User: The target is enamine deaminase RidA from Pseudomonadota.

Target sequence: MNLKRNNYSKLKDPVGPYVHAVKHNDTLYVSGLTAFGTDNQNASIEKQAKTIFELISTIAKEEHVDLSSLIKVTLFVSDLSKIALLREELSKIYDKHIPASSLVKVDALFSPEIKIEVEAILALPNYSVTDLNK

Starting minibinder sequence: SKKARREARRVLRLLQRFQKEPDDELIEEIVSVMMIMMESDKPENYEESLKDLIKEFSDRQGVSKKQRKELKKGRKKFIKAVKEAQ

Structure prediction before any mutation:
Amino acid sequence: MNLKRNNYSKLKDPVGPYVHAVKHNDTLYVSGLTAFGTDNQNASIEKQAKTIFELISTIAKEEHVDLSSLIKVTLFVSDLSKIALLREELSKIYDKHIPASSLVKVDALFSPEIKIEVEAILALPNYSVTDLNK
Amino acid sequence: SKKARREARRVLRLLQRFQKEPDDELIEEIVSVMMIMMESDKPENYEESLKDLIKEFSDRQGVSKKQRKELKKGRKKFIKAVKEAQ
């Protein structure tokens, strides 16, 4: 079993018992991220989403992939009133590489100004020397 | 593309020849990035990753200045072939 637990220096250190991501074989499981501690922590939901996906992109780059490798996202939102603006922003972010997605409303997130949390799963390549030589 | 794949194999053979101690994990990582680049619609997103990984290999293995030039040339030929296949 190939299991690796990673924290990324470009992201804020975890504040609890979790790591930024866990790699298992060819799949990367990213912990729920929010805009907390960023310049956009008080911003509208779509701007918070943009900030979160920039953080996910940073992780993806460290793992030598990009957002086209998104398998699935789970979106936890505190309010549904701005869902159209959120979905418009998500369409721009995903472009043609749309992941599997769940969007759910929760009673509360980490703090009142936080409007969205995103949990992501990404595909990592599993190519080998044998694959190149085929 | 066949050309890009041929250039990727040349890079692989340079890595295998230049390594002084086995570093199969890093070589596999470099191969993975080259394979992704050949299949991606945005191979430019991976150019820095490829450069950084080859530099890490060179630093770990203590490859010579001449060998680093050969790896740089191989990397650039591979990237060129990938872009031409787009």

Expert: All structures and binding effects described here are computed predictions, not laboratory measurements.

User: What does E28→V do in the binder's second helix?

Expert: E28 rests against target S128 and hydrogen-bonds to the backbone of V129. With valine, predicted affinity decreases, so the starting design remains the current lead. The variant cannot be placed reliably on the target, possibly because valine's side chain has no way to make that hydrogen bond.

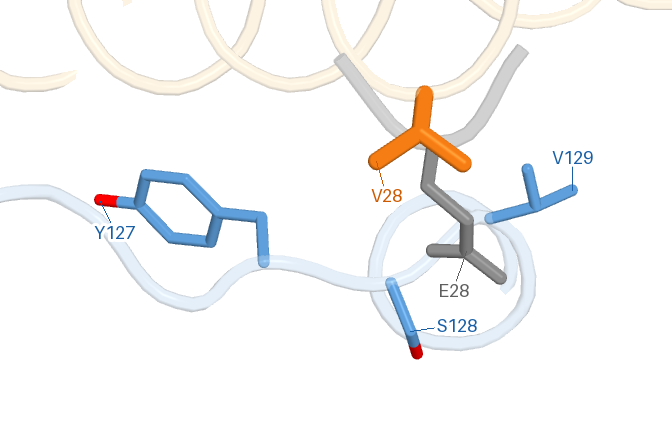
E28→V beside target Y127, S128 and V129, with the old side chain gray, the new one orange and target residues blue. Only one of the repeated predictions is pictured each time, with dashes for its possible hydrogen bonds; some don't hold up in repeat predictions, and the text doesn't count them.

User: What about R5→W in the first helix?

Expert: R5 hydrogen-bonds to the target backbone at D131 and L132 and lies against L132. This design ranks far lower, and its binding geometry is uncertain. Arginine can donate hydrogen bonds to several carbonyls at once, which a rigid tryptophan probably cannot reproduce.

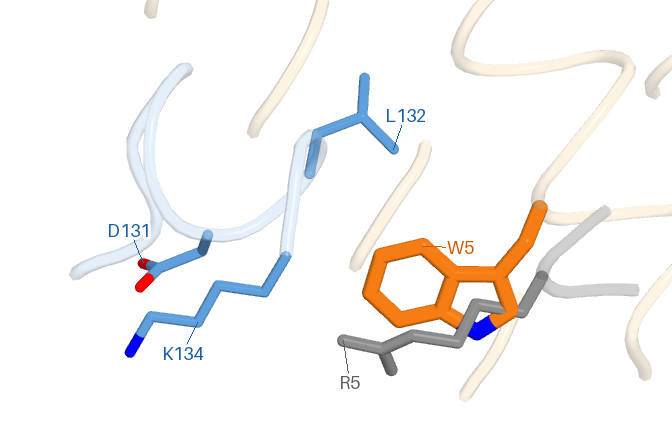
R5→W with target D131, L132 and K134.

User: Binder V33, in helix 2, touches target H64. How does V33→Y fare?

Expert: The mutation is predicted to be deleterious. No dependable complex emerges, so the cause is unclear, though tyrosine may be too bulky for the space beside that histidine.

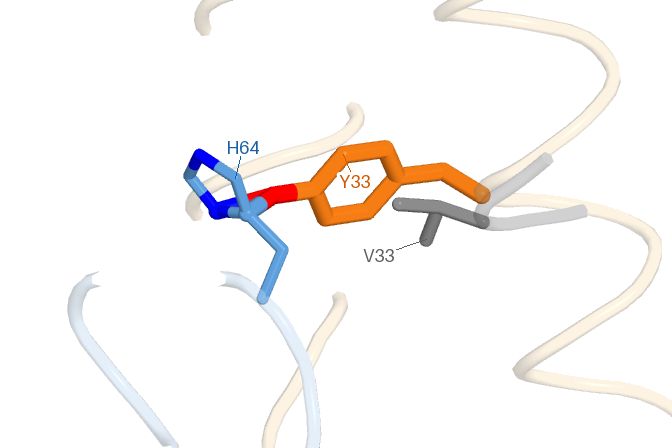
V33→Y next to target H64.

User: Suppose V31→L, Y46→T and E48→D come together?

Expert: V31, in helix 2, contacts target V129 and L132. In helix 3, Y46 lies against target H64 and V65 and hydrogen-bonds to D66, while binder E48 has no lasting partner. The modelled interaction gets much weaker, leaving no trustworthy contacts to inspect. Losing the aromatic ring could matter, but the three effects cannot be separated.

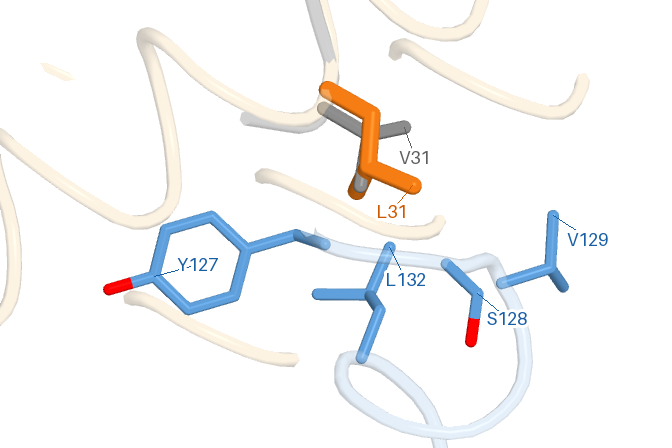
V31→L among target Y127, S128, V129 and L132.

User: And E21→L, in a binder loop?

Expert: E21 makes no persistent contact with the target. The swap is predicted to be neutral and is not carried forward. Leucine finds no partner either, presumably because the position lies outside the interface.

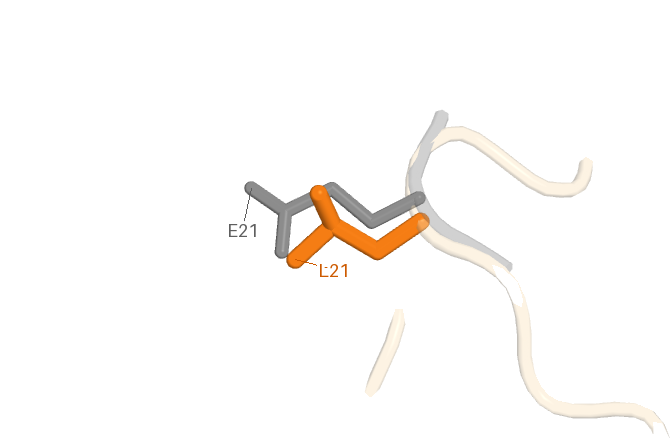
E21→L, with no target residue near enough to be drawn.

User: In helix 3, binder S49 touches target H64 and hydrogen-bonds to it. What happens with S49→T?

Expert: Predicted affinity is about the same, and the current lead stays. T49 still touches the histidine but loses the hydrogen bond, while binder S32 gains contact with target Y127. Either that bond contributes little or the added packing offsets its loss.

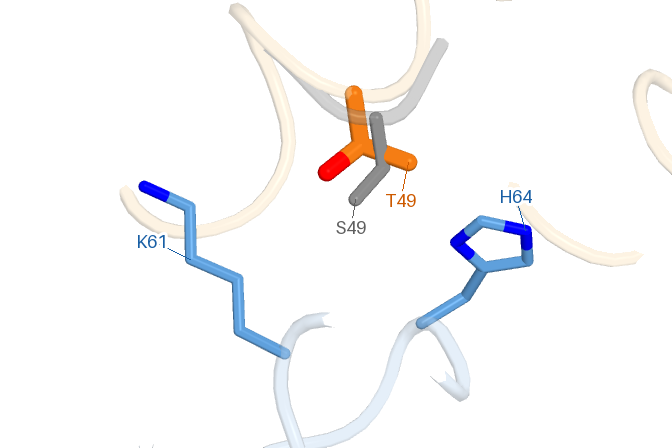
S49→T near target K61 and H64.

User: How does D41→L compare?

Expert: D41, in a binder loop, forms a salt bridge with target K96. The leucine design ranks lower and has no well-defined docking position. A likely reason is that a hydrocarbon side chain cannot pair with the lysine's positive charge.

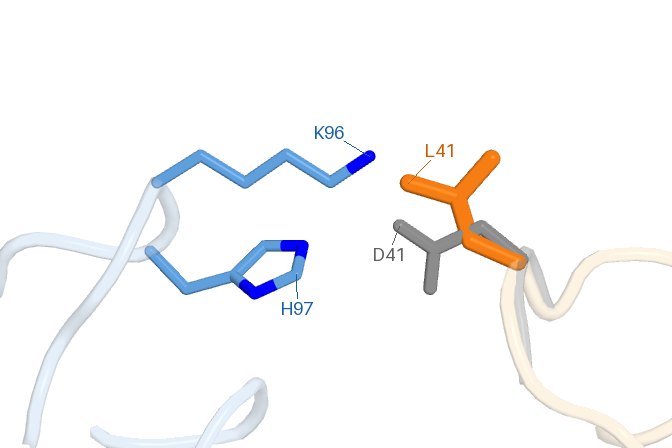
D41→L overlaid on the earlier design's pose, with target K96 and H97.

User: What comes of M35→D in helix 2?

Expert: M35 nestles against target Y127, D131 and L132. Aspartate is predicted to be severely damaging, and the bound arrangement becomes uncertain. It probably removes nonpolar packing while bringing a negative charge close to the target's own D131.

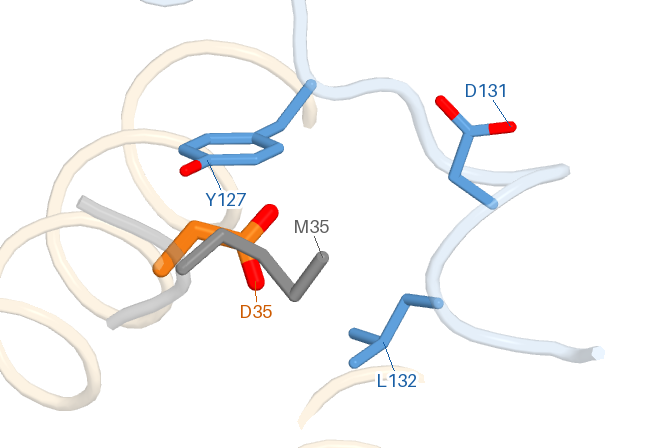
M35→D with target Y127, D131 and L132.

User: What about combining V31→L, E39→M and Y46→I?

Expert: Binder V31 meets target V129 and L132, binder E39 in helix 2 only grazes target Y127, and binder Y46 engages target H64, V65 and D66. Predicted affinity decreases, with no reliable placement of the binder. Like the earlier triple mutant, this one enlarges residue 31 and removes the ring at 46. Both changes are suspects, but neither is isolated.

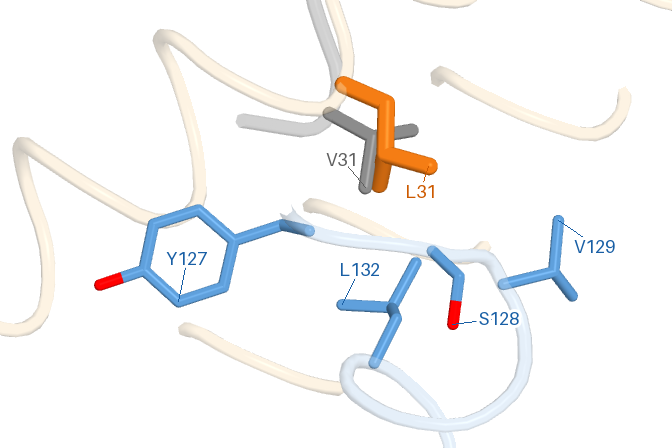
V31→L beside target Y127, S128, V129 and L132.

User: Binder I36, in helix 2, sits against target P125 and Y127. What does I36→Q do?

Expert: Predicted affinity increases greatly, and this design becomes the current lead. Q36 keeps both contacts and adds a hydrogen bond to the backbone of target H64, while binder N45 gains packing against target D66. Glutamine seems to fit because its methylene groups preserve the packing and its amide reaches a backbone group, linking two target loops.

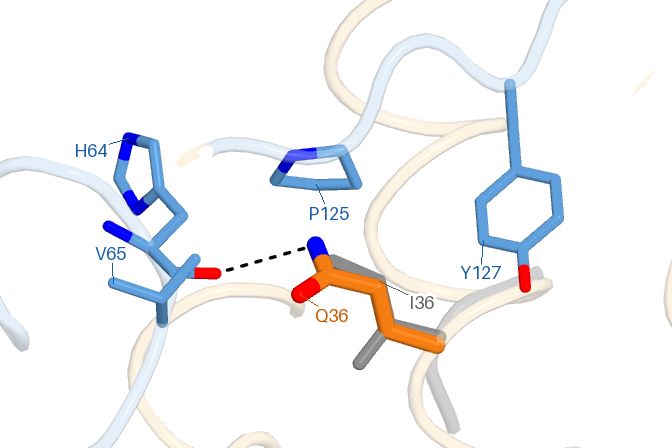
I36→Q among target H64, V65, P125 and Y127.

User: With Q36 in place, how does Q16→D fare?

Expert: Q16, in helix 1, just brushes target V129. The design ranks far below the current lead and yields no credible complex. So faint a contact does not explain so large an effect. Aspartate might destabilize the helix or be poorly accommodated beside the nonpolar valine.

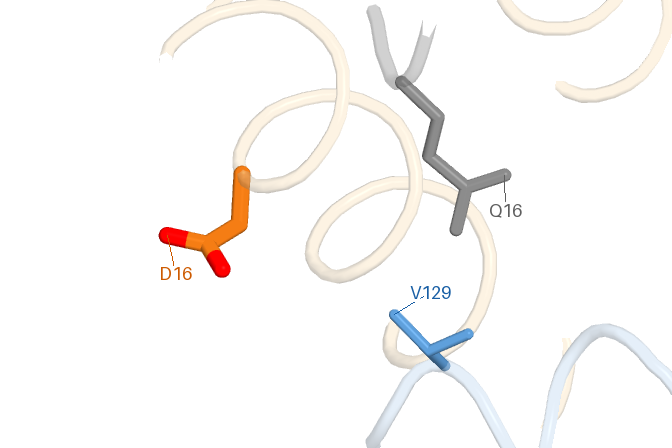
Q16→D superimposed on the earlier design's pose, near target V129.

User: And E28→D?

Expert: In the current lead, E28 contacts target S128 and V129 and hydrogen-bonds to the V129 backbone. The modelled interaction gets stronger, so D28 is carried forward with Q36. Aspartate retains the hydrogen bond and the S128 contact, though not the packing against V129, and binder V31 now also touches target S128. Taken with the valine result, this suggests that the carboxylate matters and that a shorter side chain lets the helix settle closer.

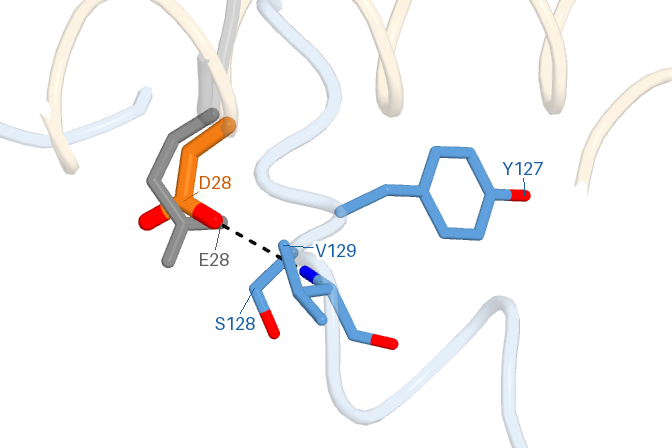
E28→D alongside target Y127, S128 and V129.

User: What is the effect of E48→Q in helix 3?

Expert: In the current lead, E48 lies against target K61 and forms a salt bridge with it. Glutamine is predicted to be deleterious and is not kept. Q48 has no stable target contact, and binder D28 also loses its hold on target S128 and V129. Since the two side chains are similar in size, the charge probably helps seat the binder.

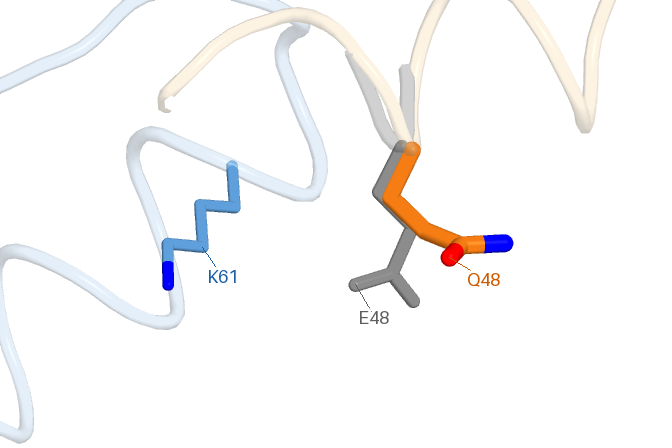
E48→Q near target K61.

User: Binder R9, in helix 1, touches target L132 and hydrogen-bonds to the backbone of L132 and K134. What about R9→H?

Expert: The design ranks about level with the current lead, which keeps R9. H9 preserves both interactions with target L132 and trades the K134 bond for packing and a hydrogen bond with target N133. The exchange appears roughly even.

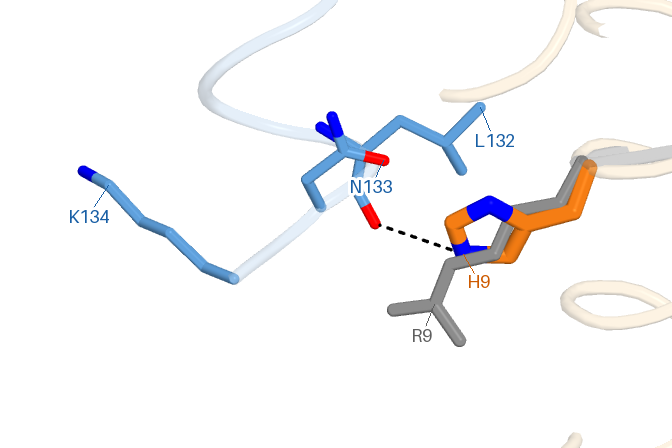
R9→H with target L132, N133 and K134.

User: How do R5→A, A8→Y and N45→S behave together?

Expert: Binder R5 hydrogen-bonds to the target backbone at D131, L132 and K134, and both it and binder A8 touch L132. In helix 3, N45 contacts and hydrogen-bonds to target D66. Predicted affinity decreases sharply, and the binder's position is unresolved. Losing R5 would fit the tryptophan result, but crowding by Y8 or the shorter reach of S45 could also contribute.

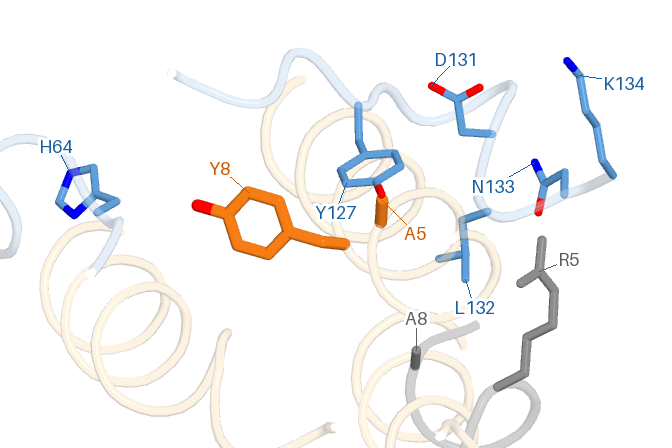
R5→A and A8→Y laid over the earlier design's pose, with target residues including D131, L132, N133 and K134.

User: What happens with E29→K, Y46→F and E48→D?

Expert: E29, in helix 2, has no regular target partner. Binder Y46 now rests on target V65 and D66 and hydrogen-bonds to D66, while binder E48 pairs with target K61. The combination is predicted to be beneficial and becomes the current lead. K29 makes no consistent contact, F46 keeps the packing without the hydrogen bond, and D48 keeps both the contact and the salt bridge. The tyrosine hydroxyl thus looks dispensable here, but the contacts do not explain the gain, and no single mutation can be credited.

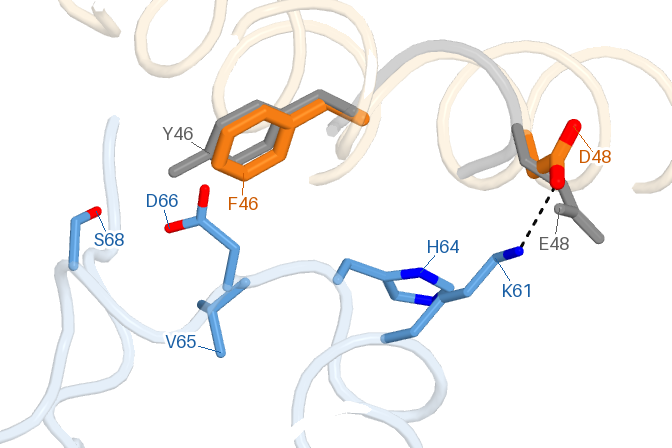
Y46→F and E48→D near target K61, H64, V65, D66 and S68.

User: On that background, what does R9→N do?

Expert: R9 still touches target L132 and bonds to the backbone of L132 and K134. Asparagine is predicted to be tolerated, with no clear gain, so the current lead stands. N9 retains only the packing against L132. Together with the histidine result, this suggests that the hydrogen bonds from binder position 9 add little.

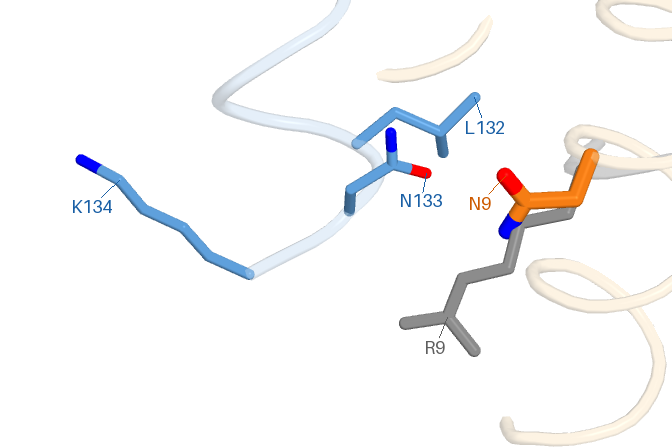
R9→N beside target L132, N133 and K134.

User: Which design ranks highest overall?

Expert: The one carrying E28→D, E29→K, I36→Q, Y46→F and E48→D. Its predicted affinity is far higher than that of the starting design, and its interface is modelled with confidence.

Final sequence: SKKARREARRVLRLLQRFQKEPDDELIDKIVSVMMQMMESDKPENFEDSLKDLIKEFSDRQGVSKKQRKELKKGRKKFIKAVKEAQ

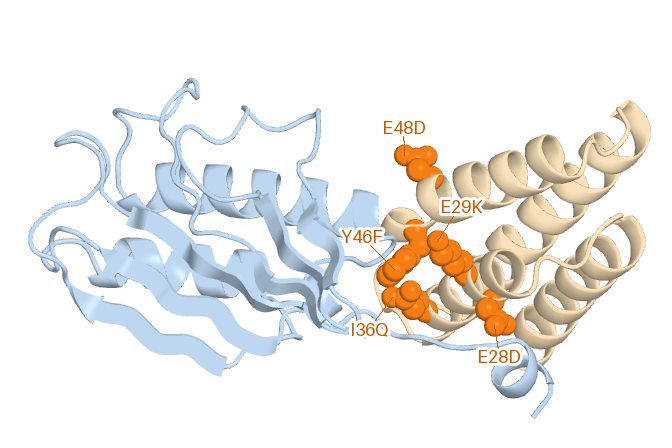
The whole final complex, with the target pale blue, the binder pale orange and side chains that differ from the start as orange spheres.

User: What does this target want from a binder?

Expert: The predictions favor a binder that holds both the target's C-terminal stretch, P125 to K134, and its patch from K61 to D66. Glutamine at binder position 36 has the clearest support, packing against the first and hydrogen-bonding to the backbone of the second. Along the C-terminal stretch, the preferred backbone partners are arginine at binder position 5 and a carboxylate at 28, with aspartate ahead of glutamate. Binder A8, L12, V31 and M35 form a nonpolar surface around target V129 and L132, although only M35 is examined alone.

Elsewhere, the models favor acidic side chains at binder positions 41 and 48, facing target K96 and K61. An aromatic ring at binder position 46 also looks useful, on evidence from combined mutations only. Binder positions 9, 21 and 49 accept the substitutions tried.

The predictions argue against neutralizing those acids, replacing R5, putting aspartate at binder position 16 or 35, or placing a bulky ring at 33. Larger side chains at binder positions 8 and 31 deserve caution too, though they appear only alongside other mutations.